The target is a bacterial response regulatory domain-containing protein.

Target sequence: MKTLVVDDEKKIADVLAQRLVLRGFDATPVYDGGTALSLLGKGSFDSMILDLRLPDIDGIEVLRKTLEAFPHMRVVILSGHANDQDFKTCLELGAIACFHKPGKISELQAALTQSSENKNASH

Starting minibinder sequence: SEEEEEEEEEELRRVMELVAEYSYKLQRIIKKGAKENSPEEVIEALRKILRKLEELKDKIKSPSVREWMEEEIEDYRKLLEKFLAAQ

Predicted structure:
Amino acid sequence: MKTLVVDDEKKIADVLAQRLVLRGFDATPVYDGGTALSLLGKGSFDSMILDLRLPDIDGIEVLRKTLEAFPHMRVVILSGHANDQDFKTCLELGAIACFHKPGKISELQAALTQSSENKNASH
Amino acid sequence: SEEEEEEEEEELRRVMELVAEYSYKLQRIIKKGAKENSPEEVIEALRKILRKLEELKDKIKSPSVREWMEEEIEDYRKLLEKFLAAQ
């Protein structure tokens, strides 16, 4: 699964991408919204983990543009300071899940790979 | 309390810094091992990382940081098993 990891905190983006690689993802870290949107336009990504606090573009705007261009993109929000309204807005725009940092890698992976069969089988 | 939250954040930051350092080195070692068809350096690096993460985990007070570390440790164990099985 080709996944973009968007977080302006380089250590977080790098560690998260590496953890996904260890779990069999093709994960690429990026550190701002502009680079994220550029790579989405050049590549074939299946999913994105998106921090809402970015230095150049509002993360909610990155989410909106991503889903307008790629309606099937699986977007998971991972944020340290998002409030309930921010998460509600992201879900309304089409994010599939929202988590507070640091986020458990097992939950992030489950959200990124979820299928109706896997969700129905959750015990 | 504010002091417990600050200590937890400090512990998480320390752990993330260590993991980031090893993650970068591990990527380079994995690429070298695959190119040379020689997994022994990767296996040694993984064993070293696992030892250090287990030792650090024993010193972590926050349960949530310890849980985060346990997932990381399990991921490295599974990767090590894959390299050992490929020999």

All structures and binding outcomes here are computed predictions, not measurements.

## Design 1

Problem: Would D75E, in binder helix 3, likely loosen the hold on the target?

Solution: Yes, the predicted hold weakens. D75 forms a salt bridge with target R23, whereas the variant has no reliable placement. The charge is unchanged, so the extra length may fit poorly. The starting design remains the template.

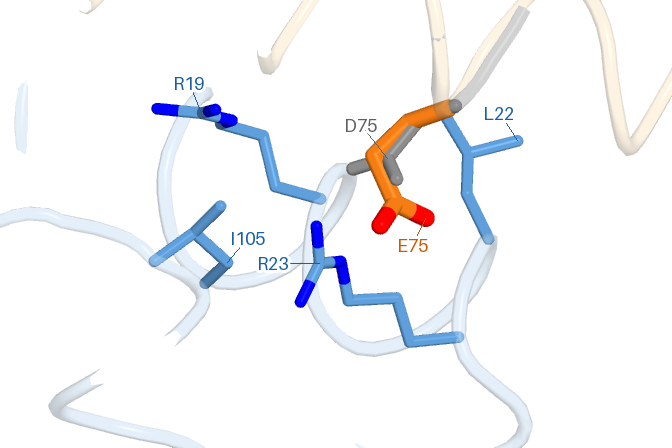
D75E laid onto the template's pose near target R19, L22, R23 and I105, with the old side chain gray, the new orange and target residues blue. In every panel, a dashed line is a polar contact in that particular model; the text follows the consensus of the predictions, so the two can differ.

## Design 2

Problem: Evaluate E71H, in helix 3: better binder, worse, or equivalent?

Solution: Worse, as modelled, so E71 stays. It pairs with target R19, packs against K104 and I105, and hydrogen-bonds to S106 and the I105/S106 backbone. Histidine lacks the carboxylate that probably sustains this network, and the docking becomes uncertain.

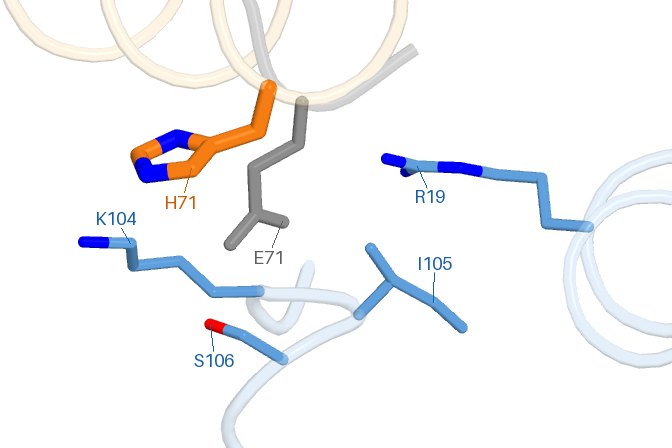
E71H laid onto the template's pose near target R19, K104, I105 and S106.

## Design 3

Problem: Does E72P/Y76I/L79V, all in helix 3, reduce affinity?

Solution: No, predicted affinity seems steady, though the variant's placement is doubtful. In the template, E72 forms a salt bridge with target R19, L79 grazes target L22, and Y76 has no consistent partner. The contacts do not explain why a helix-straining proline appears tolerated. The template stands.

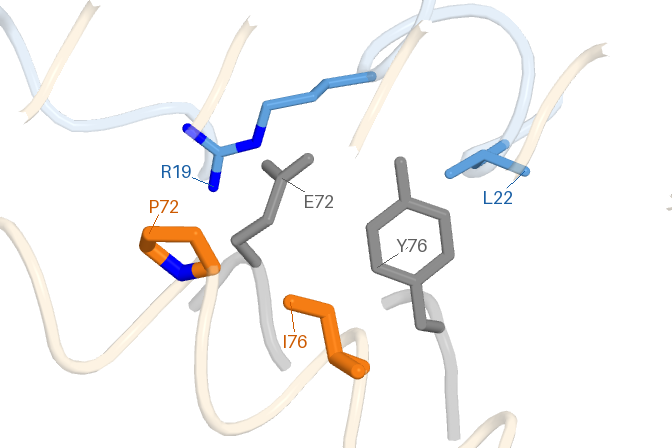
E72P and Y76I with target R19 and L22.

## Design 4

Problem: Would E71R/E72D/L79M, in helix 3, make a stronger or weaker binder?

Solution: Weaker, by prediction, with no dependable binding arrangement. E71 and E72 both pair with target R19, which arginine could repel and the shorter aspartate might miss. L79 only brushes target L22. The effects cannot be separated, and none of the changes is kept.

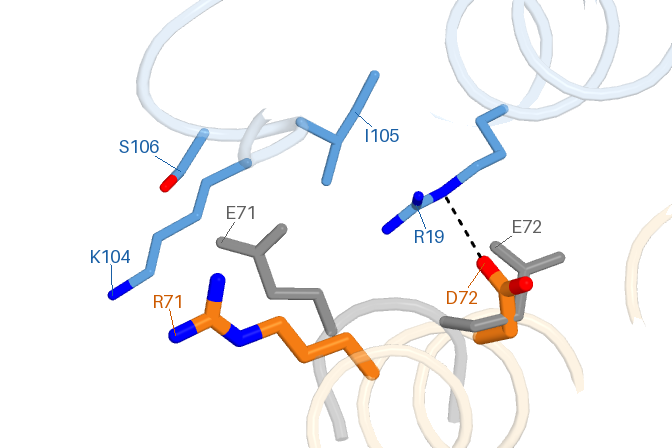
E71R and E72D with target R19, K104, I105 and S106.

## Design 5

Problem: Should I worry that E9R/E72V might wreck binding?

Solution: No, predicted binding improves, and this becomes the template. Binder position 9, in helix 1, has no lasting contact before or after. In helix 3, V72 gives up the salt bridge to target R19 but still packs against it, plausibly along arginine's hydrocarbon stem. Neither change can be credited alone.

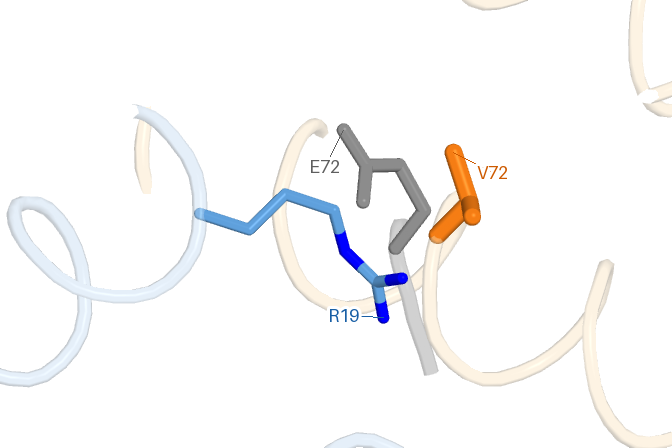
E72V with target R19.

## Design 6

Problem: Say whether S23A, in helix 1, hurts or helps binding.

Solution: Neither, in the model. Binder S23 hydrogen-bonds to target Q18, and A23 maintains a bond through backbone, so the hydroxyl seems dispensable. The template is unchanged.

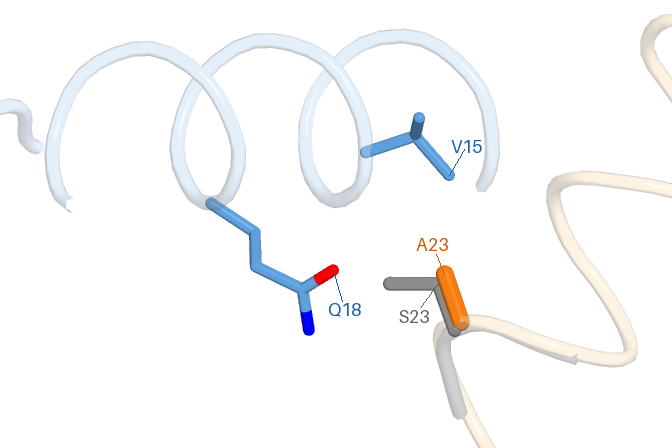
S23A with target V15 and Q18.

## Design 7

Problem: Would L12V/Y24F/V72W likely compromise the binder's hold?

Solution: Yes, the computed hold suffers, and the changes are dropped. In helix 1, V12 still touches target P102, but F24 loses tyrosine's hydrogen bonds to target K10 and D14. In helix 3, W72 reaches target V15 as well as R19, while L79 loses target L22. The missing hydroxyl is a plausible but unisolated cause.

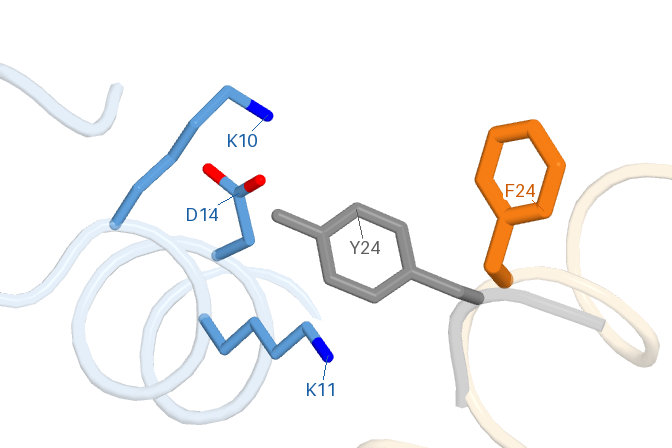
Y24F with target K10, K11 and D14.

## Design 8

Problem: Is K82W, in helix 3, better, worse, or equivalent?

Solution: Worse, by prediction, so K82 stays. Lysine only skims target L22, and tryptophan finds no stable partner. So marginal a contact hardly explains the decline.

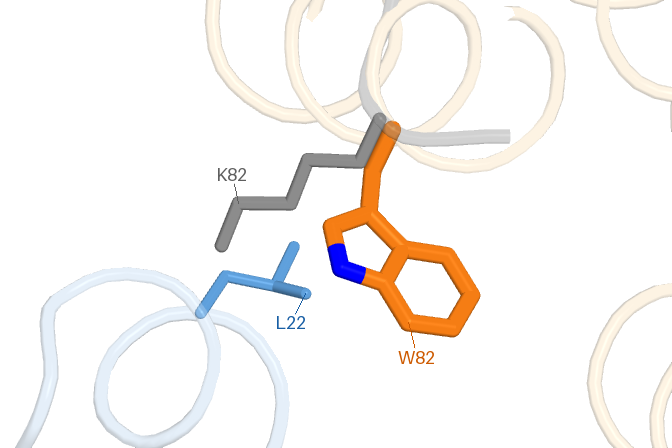
K82W with target L22.

## Design 9

Problem: Does E71W, in helix 3, reduce affinity?

Solution: Yes, predicted affinity falls sharply, and the binder has no convincing placement. A bulky, uncharged ring presumably cannot replace glutamate's bonds to target R19, I105 and S106. E71 is retained.

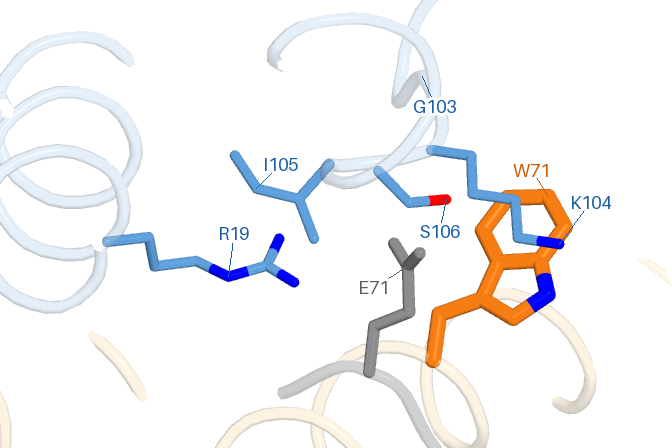
E71W with target R19, G103, K104, I105 and S106.

## Design 10

Problem: With W68L, in helix 3, is the binder stronger or weaker?

Solution: Stronger, as modelled, making this the template. Leucine still packs against target P102, and binder L12, M16 and S64 gain contacts with target I12, V15 and P102, respectively. The smaller side chain may let its neighbors settle closer, although E71 loses its bonds to target S106.

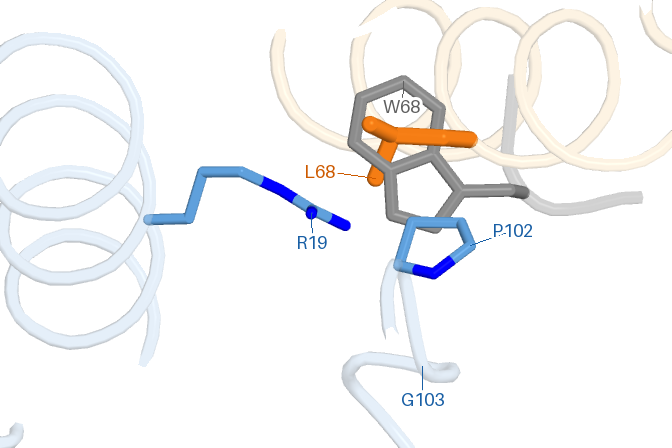
W68L with target R19, P102 and G103.

## Design 11

Problem: Is there reason to worry about I30L/L68W?

Solution: Yes, binding is predicted to worsen, so the template holds. Position 30, in helix 1, has no persistent contact either way. With W68 back against target P102, E71 regains target S106, but L12 loses target I12 and S64 loses P102. This largely reverses design 10, suggesting that tryptophan is responsible.

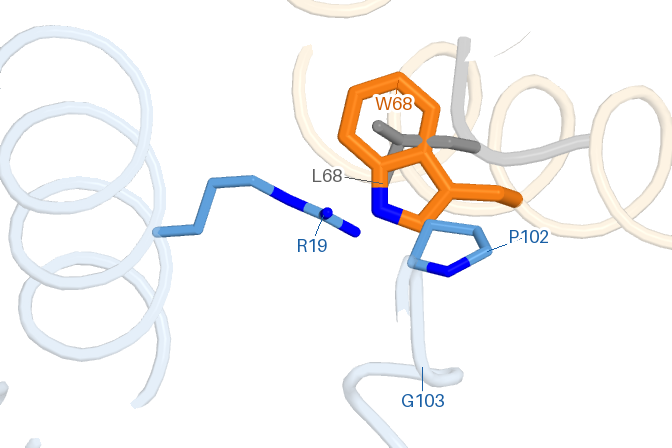
L68W with target R19, P102 and G103.

## Design 12

Problem: Does S23A/Q27E/L68W hurt or help?

Solution: It helps, according to the prediction, and becomes the template. In helix 1, A23 bonds to target Q18 through backbone, and E27 packs against Q18 as glutamine did. W68 brings the same contact trade as in design 11, and binder E67 loses a salt bridge to target K104. The contacts do not explain the gain. S23A was neutral earlier and L68 was favored, which hints at Q27E, but the combination may matter.

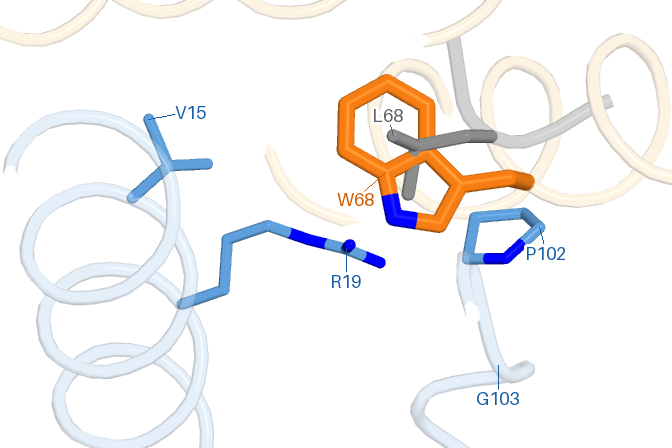
L68W with target V15, R19, P102 and G103.

## Design 13

Problem: Would Y24H, in helix 1, likely weaken the hold?

Solution: Yes, a weaker hold is expected, so Y24 stays. Tyrosine packs against and hydrogen-bonds to target D14, while histidine, perhaps too short, makes no sustained contact. Binder R9 also loses target H81, and binder R13 loses its salt bridge to target E9.

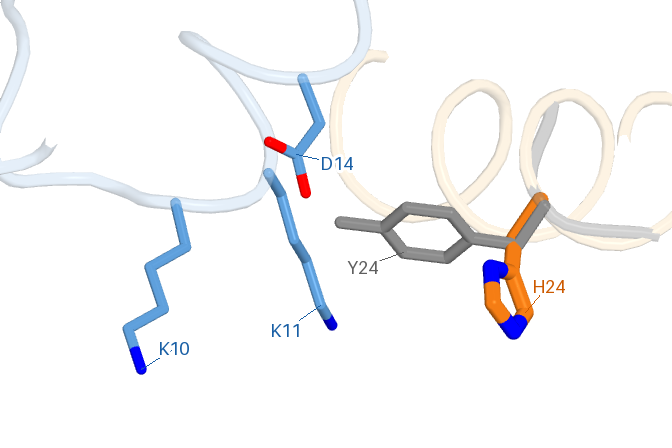
Y24H with target K10, K11 and D14.

## Design 14

Problem: Evaluate L12F, in helix 1: better, worse, or equivalent?

Solution: Better, by prediction, and it joins the template. Both side chains pack against target P102, but an aromatic face may cover the proline ring more fully. Binder S64 regains P102, while R13 loses its pairing with target E9.

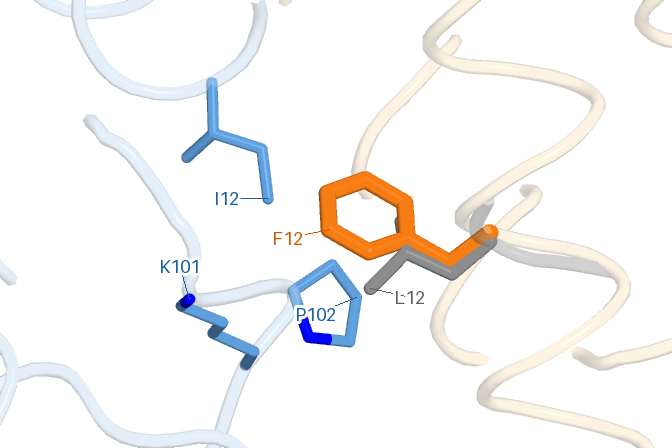
L12F with target I12, K101 and P102.

## Design 15

Problem: Does R66Y, in helix 3, lower affinity?

Solution: No, computed affinity seems steady. Neither side chain consistently reaches the target, which probably explains the indifference. R66 stays.

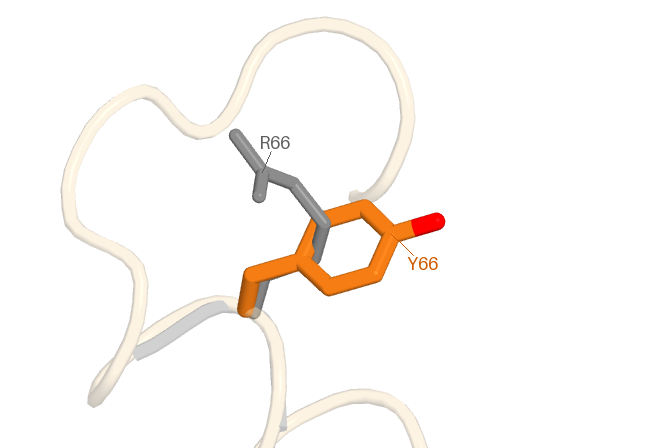
R66Y, with no target residue close enough to draw.

## Design 16

Problem: Would R13A, in helix 1, give a stronger or weaker binder?

Solution: Neither; the prediction is comparable to before. R13 has no regular target partner in this template, and alanine adds none, so there is apparently little to lose. R13 stays.

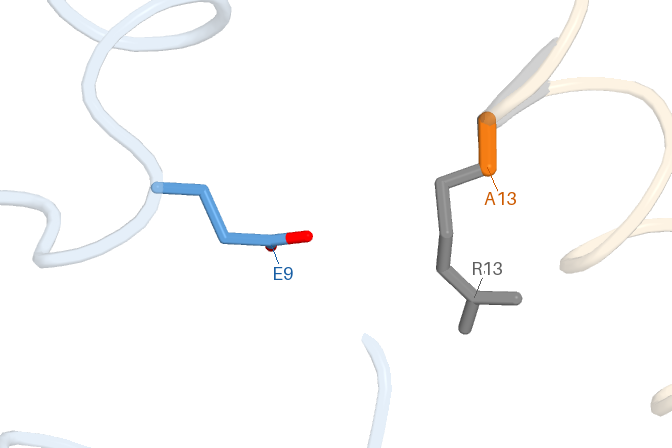
R13A with target E9.

## What the target wants

Design 14 is the overall best, carrying E9R/L12F/S23A/Q27E/E72V. Its modelled interface is confident, and it is predicted to bind far better than the starting design.

Final sequence: SEEEEEEEREEFRRVMELVAEYAYKLERIIKKGAKENSPEEVIEALRKILRKLEELKDKIKSPSVREWMEEVIEDYRKLLEKFLAAQ

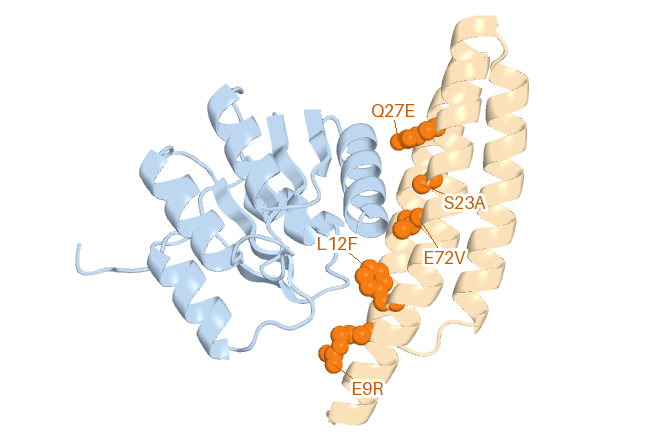
The final complex, with the target pale blue, the binder pale orange and side chains that differ from the start as orange spheres.

In binder helix 3, the predictions favor glutamate at 71, bonding to target I105 and S106, and aspartate at 75, pairing with target R19 and R23. Valine suffices at 72 against target R19, while Y76 and L79 cover target L22. Position 68 packs against target P102: leucine is favored in a direct comparison, although the best design has tryptophan.

In helix 1, they favor phenylalanine at 12 against target P102 and tyrosine at 24 to reach target D14. Nonpolar M16 covers target K11, I12 and V15, E17 pairs with K11, and A23 and E27 meet target Q18. Binder positions 13 and 66 tolerate the changes tried.

The predictions argue against replacing E71, especially with tryptophan, as well as lengthening D75, replacing Y24 or placing tryptophan at 82.